Student: The target is the small ribosomal subunit protein bS6 from a Deltaproteobacteria bacterium: MQQYETLFVLHPEVPEAHVREIIERAKKLLEGMGAQVGQVHEWGLRDLAYPIQKLRRGNYVVIEYAATGEAVRELERTLRIADEVLRYISVRAAEVTRKVRPSRRKPVRPAAVADAPATVE

The starting design is a 75-residue minibinder: SPARRFVRLLARNLRDAGIEVTPDARAEMRSGFNMAGGNVRHIRIALYFALDDHGIHVDQDLYDRLFDRAVREFQ

Predicted complex (target, then binder):
């Protein structure tokens, strides 16, 4: 179980009642997979600095939840196919609360597979 | 502006790590910064979203480190 945040952007013409339905479906899907849903932040209708699908506005929602990676992937799959969803992204929540003691007395370096650092291009 | 300054710091940190951030991506990042209303958690995901929206896919652990560095530099 890890803490996640998923941001998704809804088509600006989706009615408010439908926005609520979409949010509730997302929460039920996560809960059905054993996730614990935290806060939901509706940032509301916003002007986009860069158009998404030629739209200049979108309705932003962030869901905070604790779940397995499988639950995150299933949520993303449903968002991907939903016509109302313009874009989405999920991240692991920042681990500020586990500002662990990073003392590294003796970091055991298992011989990680040596591979080149990923390049952006 | 605070958005321009923060995005410049983060884009520089990304560039130093080999990740180029296009001007259009920076524009969306600035918008995301303003949208987040000063909430650091919201800034983090909004700017990550902006990068991804422009095809700039950053490993999240690296992004989090560079983001945290930008936060420290911004202060």
């Amino acid at each position: 179980m890890q803490q996640y945040e998923t941001l998704f952007v809804l088509h600006p013409e989706v009615p408010e009642a439908h926005v609520r339905e979409i949010i509730e479906r997302a929460k039920k899907l996560l809960e059905g997979m054993g996730a614990q849903v935290g806060q939901v932040h509706e940032w509301g209708l916003r002007d986009l600095a860069y158009p998404i699908q030629k739209l200049r506005r979108g309705n932003y929602v962030v869901i905070e939840y604790a779940a397995t990676g499988e639950a995150v992937r299933e949520l993303e799959r449903t968002l991907r196919i939903a016509d109302e969803v313009l874009r989405y992204i999920s991240v692991r929540a920042a681990e500020v609360t586990r500002k662990v003691r990073p003392s590294r007395r003796k970091p055991v370096r298992p011989a990680a597979v040596a591979d080149a650092p990923a390049t952006v291009e | 502006s605070p958005a321009r300054r923060f995005v410049r710091l983060l884009a520089r940190n990304l560039r130093d790590a080999g990740i180029e951030v296009t001007p259009d991506a920076r524009a969306e990042m600035r918008s995301g910064f303003n949208m987040a209303g000063g909430n650091v958690r919201h800034i983090r995901i909004a700017l990550y979203f902006a990068l991804d929206d422009h095809g700039i896919h950053v490993d999240q652990d690296l992004y989090d480190r560079l983001f945290d560095r930008a936060v420290r530099e911004f202060q």

How does it sit?

Tutor: Binder helix 3 lies across the target's strands. Its I45, Y48 and F49 cover a hydrophobic patch formed by target L7, V9, I89 and V91, while its R41 pairs with target E5, and its D52 and D53 with target R87. From helix 2, M35 rests on target W43, R46 and Y60, and D24 on target Y50. Helix 4 reaches target R92 through Q60. All structures and outcomes here are computed, and none has been tested experimentally.

Student: Each candidate is made from the best design so far, the incumbent, and compared with it. What does the swap R41A do?

Tutor: Predicted binding is greatly reduced, and the starting design stays. Alanine cannot replace the salt bridge from binder R41 to target E5, and the candidate has no reliable placement on the target. That charge pair probably helps locate helix 3.

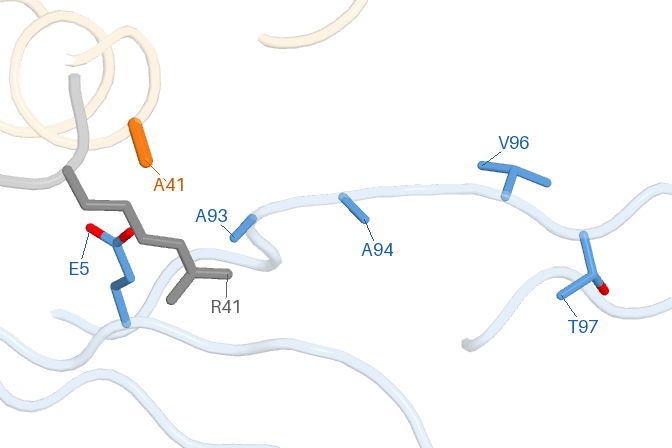
R41A near target E5, A94 and V96, with the old side chain gray, the new one orange and target residues blue. The close-ups each come from a single predicted structure, whose polar contacts are dashed; only those that persist from model to model count as bonds in the text.

Student: What about D68P, in helix 4?

Tutor: The modelled interaction gets stronger, making this the incumbent. Neither aspartate nor proline holds a steady contact with the target, so contacts don't explain the gain. The binder does shift, perhaps because proline reshapes the helix.

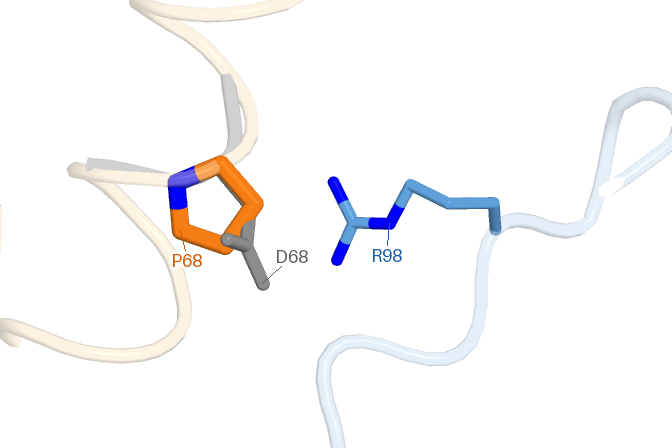
D68P near target R98, with the old binder laid onto the new pose.

Student: And M35R?

Tutor: It is predicted to bind far more weakly and is dropped. In the incumbent, binder M35 lies against target R46 and Y60. Arginine keeps Y60 and meets W43 but leaves R46, as the binder moves. A positive charge may be unwelcome beside the target's own arginine.

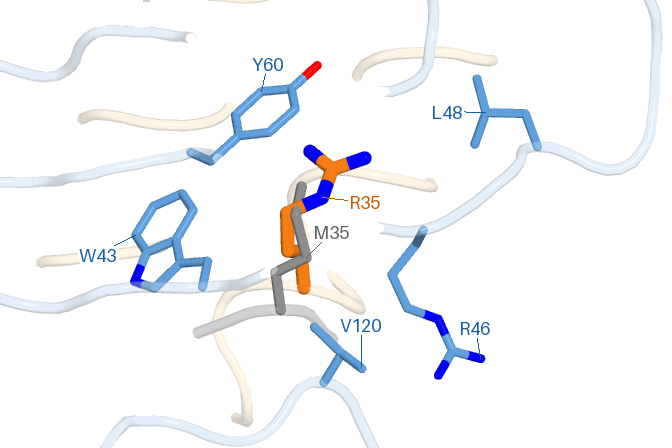
M35R beside target W43, R46 and Y60.

Student: How does E28K fare?

Tutor: The modelled interaction gets much weaker, so the incumbent stands. Binder E28 only grazes target A49 and Y50, and lysine grazes Y60 instead. As the binder resettles, its H42 gains a hydrogen bond to target W43, but its D52 loses the salt bridge to R87. The charge reversal seems to act through the overall fit.

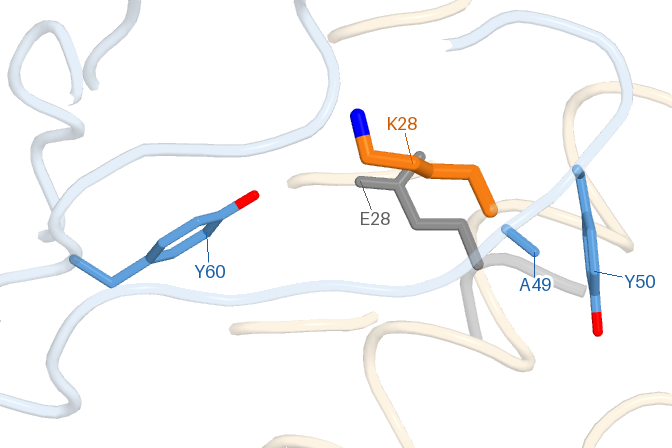
E28K near target A49, Y50 and Y60.

Student: What happens with G32A, D52S and D53H together?

Tutor: Predicted binding is improved, and all three are carried forward. Both binder aspartates give up their salt bridges to target R87. S52 leaves target I89 and hydrogen-bonds to R87, while H53 lies against R87, Y50 and I52 and hydrogen-bonds to the backbone of P51. Binder F49 also picks up target Y88, whereas position 32 has no lasting contact either way. Histidine's ring plausibly ties the target's loop into the interface, but no swap can be credited alone.

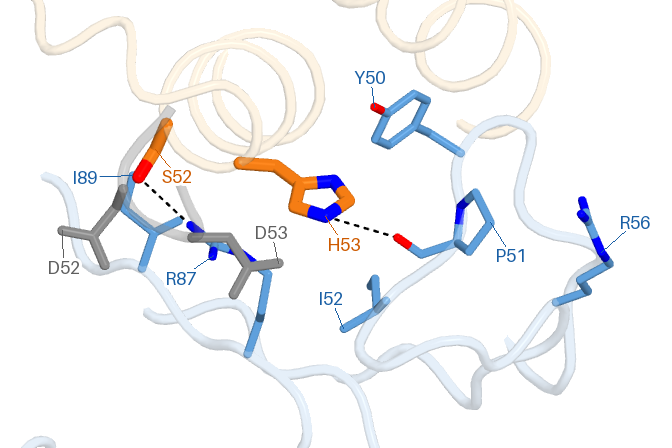
D52S and D53H with target Y50, P51, I52, R87 and I89.

Student: Next, R30H, R41I and E73D?

Tutor: This candidate is predicted to bind more weakly and is set aside. Binder R41 now bridges target E5 and E64, whereas isoleucine merely brushes E5. Positions 30 and 73 have no regular partners before or after. Gains elsewhere, including a salt bridge from binder D64 to target R92, don't make up the loss. Given R41A, the missing arginine is the likeliest cause.

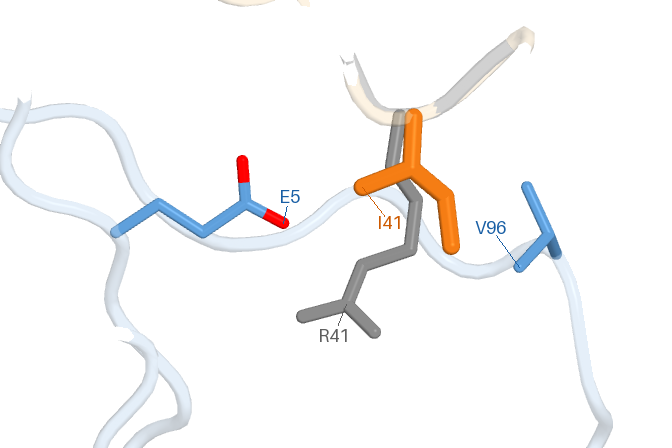
R41I near target E5 and V96, with the old binder laid onto the new pose.

Student: What does R4V do in helix 1?

Tutor: Predicted binding is essentially unchanged, and the incumbent keeps R4. The pose moves, but neither side chain engages the target steadily, which fits a position outside the interface.

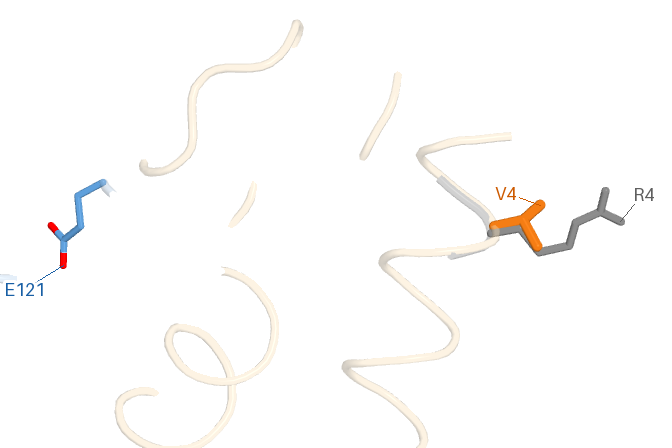
R4V with target E121.

Student: And S52Q?

Tutor: The modelled interaction gets weaker, so serine stays. Binder S52 hydrogen-bonds to target R87 through both backbone and side chain. The longer glutamine loses that link and leans on I89. Serine's short reach may suit the spacing to R87 in this pose.

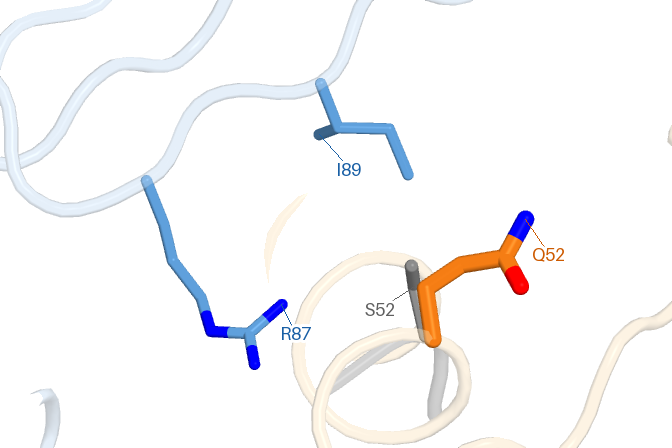
S52Q beside target R87 and I89.

Student: How about R44D, I45G and D61Y?

Tutor: Predicted binding is sharply reduced, with no dependable pose, and the swaps are discarded. In the incumbent, binder R44 hydrogen-bonds to the backbone of target R92 and lies along A93 and A94. I45 nestles among target E5, L7, I89 and V91, and D61 pairs with R92. Glycine removes a hydrophobic anchor and can loosen a helix, aspartate puts negative charge near E5, and tyrosine cannot form a salt bridge. Any of these could contribute.

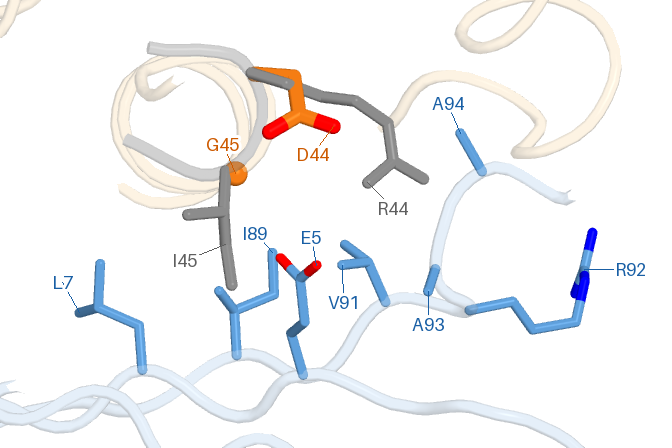
R44D and I45G near target E5, L7, I89, V91 and R92, with the variant laid onto the earlier design's pose.

Student: What comes of A27V, M35I and R69E?

Tutor: The candidate is predicted to bind more tightly and becomes the incumbent. Binder I35 keeps methionine's contacts with target W43 and R46 but lets go of Y60, leaving a nonpolar side chain against the tryptophan. Position 27 skims target A49 as before, and 69 still has no steady partner. In the shifted pose, binder R44 gains a salt bridge to target E5. That may help, though the responsible swap is unknown.

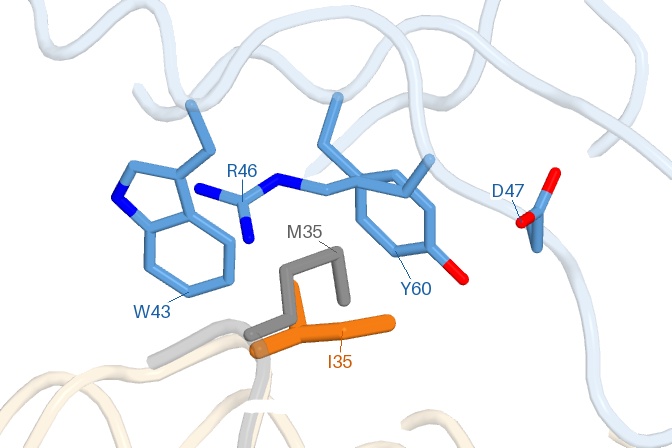
M35I beside target W43, R46 and Y60.

Student: What about F49N?

Tutor: Predicted binding is reduced, and phenylalanine is retained. Binder F49 spans target L7, V9, I52, R87, Y88 and I89. Asparagine keeps L7 and I89 and adds a hydrogen bond from its backbone to R87, but a small polar group presumably covers this greasy surface poorly. Binder R44 also loses its bridge to E5, and H53 its bond to P51.

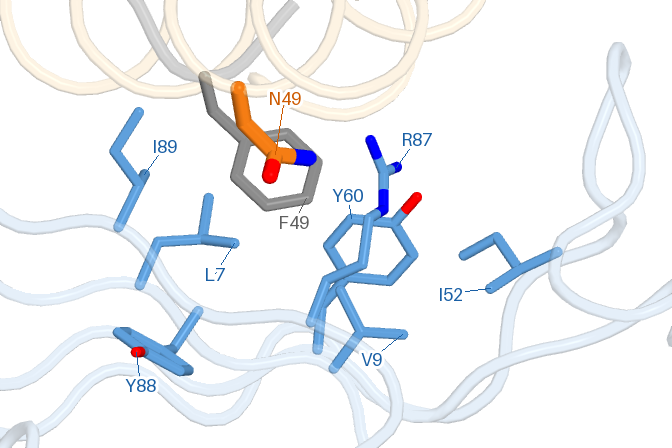
F49N among target L7, V9, I52, R87, Y88 and I89.

Student: And V27A, A46K and R72K?

Tutor: The modelled interaction gets far weaker, leaving the incumbent in place. Binder positions 27 and 72 lose faint contacts, with target A49 and with V100 and R101 respectively. K46 meets target W43 as alanine does, but brings much more bulk and a charge. Binder E28 gains target A49, yet helix 3 loses the contacts of R44 with E5, I45 with I89, and F49 with Y88. Lysine may be prying the helix away, though it isn't tested alone.

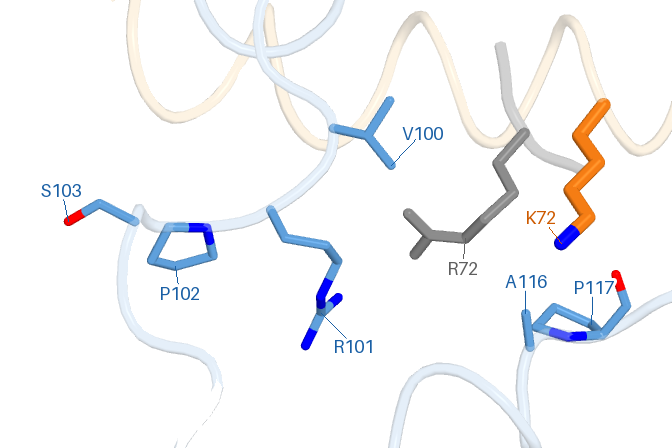
R72K near target V100, R101 and P102.

Student: How do E28T, N34M and H53S turn out?

Tutor: Predicted binding is much reduced, so none is kept. Binder S53 hydrogen-bonds to target Y50 but gives up histidine's contacts with P51, I52 and R87. T28 adds target A49 to its Y50 contact, and position 34 remains unengaged. Elsewhere, binder D24 leaves Y50, R41 loses its bridge to E5, and F49 leaves I52. Losing the histidine ring is a plausible cause, but so is changing E28.

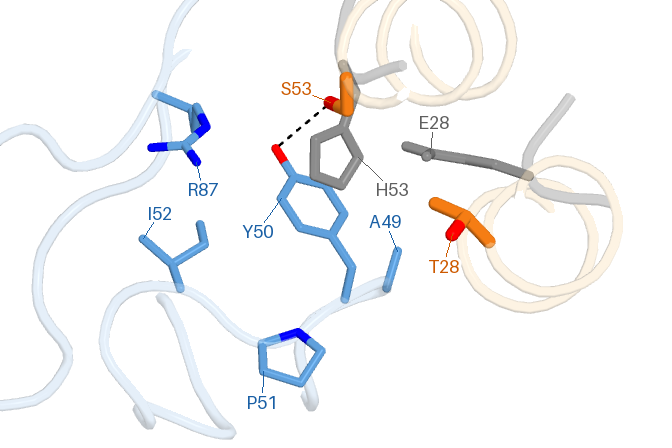
H53S and E28T with target A49, Y50, P51, I52 and R87.

Student: What if H53S comes with P68D and R72E?

Tutor: That is also predicted to bind far more weakly, and the incumbent holds. Here binder S53 hydrogen-bonds to target R87 and abandons the Y50 to I52 loop. D68 and E72 lose light contacts with target V96, V100 and R101. Binder R44 loses its links to E5 and R92, and F49 again leaves I52. Serine seems too small to span loop and strand, but undoing the earlier helpful proline may also matter.

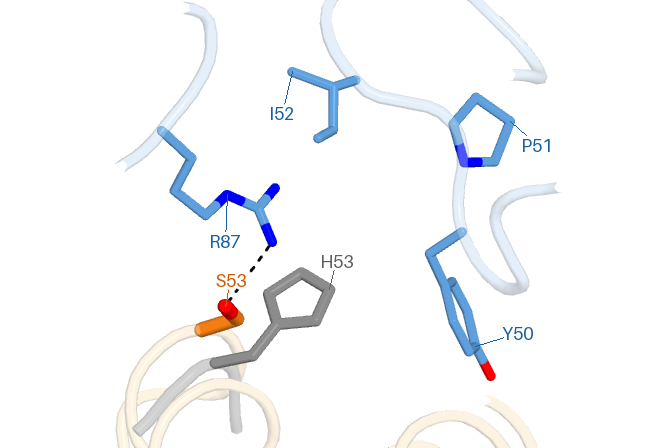
H53S beside target Y50, P51, I52 and R87.

Student: What about S31Y, S52W and R72N?

Tutor: The modelled interaction stays about level, so the incumbent is not replaced. Binder Y31 settles on target L48 and A49, where serine only skims the loop. W52 trades the hydrogen bond to target R87 for contact with I89, and N72 brushes T97 and R98 instead of V100 and R101. Binder H53 loses Y50 and P51, and F49 loses I52, while E28, R41 and R44 gain contacts. The new packing may offset those losses, so serine at 52 is not indispensable.

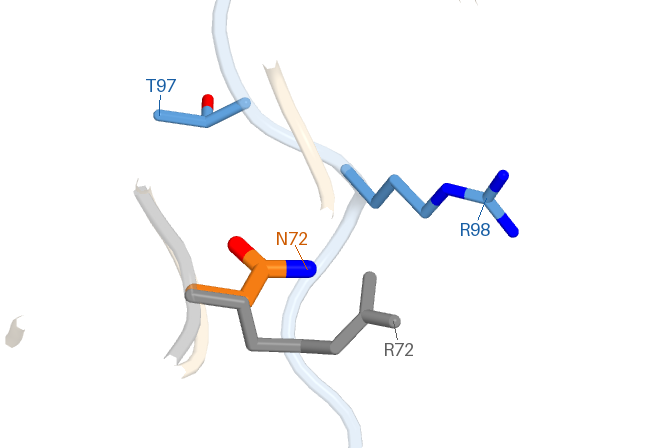
R72N near target T97 and R98, with the old binder laid onto the new pose.

Student: And E28P, I45L and A46S?

Tutor: Predicted binding is heavily reduced, and the candidate is dropped. Binder L45 keeps target L7 and V91 and reaches V62, but loses isoleucine's contacts with E5, T6 and I89. S46 stays on target W43, and P28 adds A49 to Y50. Binder D24, F49 and S52 lose contact with Y50, I52 and the R87 hydrogen bond respectively. Leucine's different branching may fit poorly, or proline may distort helix 2.

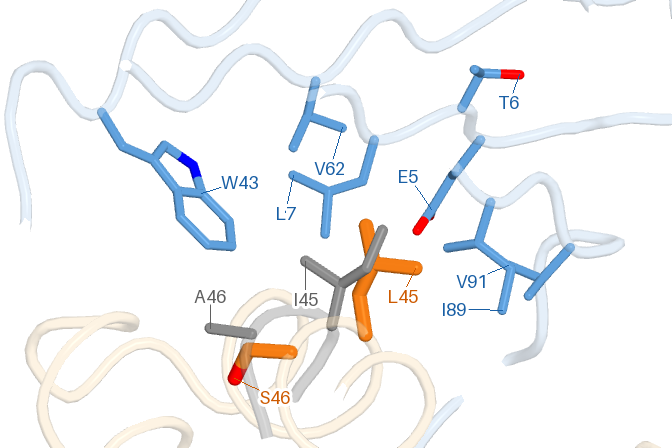
I45L and A46S with target E5, L7, W43, V62, I89 and V91.

Student: Which design is best overall?

Tutor: The one that adds A27V, M35I and R69E to G32A, D52S, D53H and D68P. Its modelled interface is confident, and it is predicted to bind far more tightly than the start: SPARRFVRLLARNLRDAGIEVTPDARVEMRSAFNIAGGNVRHIRIALYFALSHHGIHVDQDLYDRLFPEAVREFQ

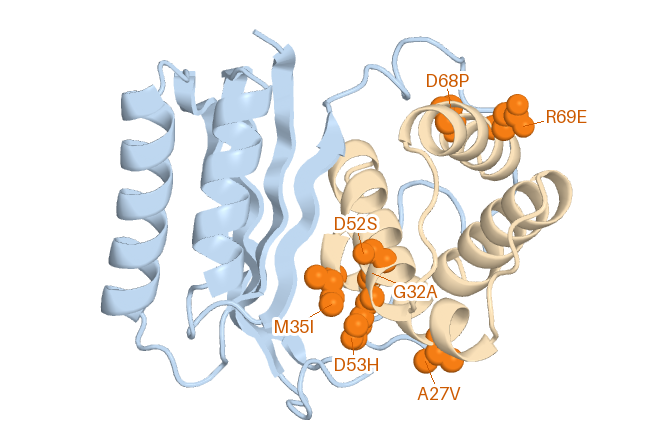
The final complex, with the target pale blue, the binder pale orange and side chains that differ from the start as orange spheres.

Student: So what does this target want from a binder?

Tutor: The predictions favor a helix with hydrophobic side chains over target L7, V9, I89 and V91: isoleucine at binder position 45 and aromatic rings at 48 and 49. At one end, they favor arginines at 41 and 44 facing target E5, with R41 also reaching E64. At the other, they favor serine at 52 beside target R87 and histidine at 53 against the Y50 to I52 loop. Nonpolar I35 and small A46 meet target W43, Q60 and D61 hold target R92, and proline at 68 helps for reasons the contacts leave open.

Single swaps argue against alanine at 41, arginine at 35, lysine at 28, asparagine at 49 and glutamine at 52. Replacing R44, I45, A46 or H53 also looks risky, though that evidence comes only from combined swaps.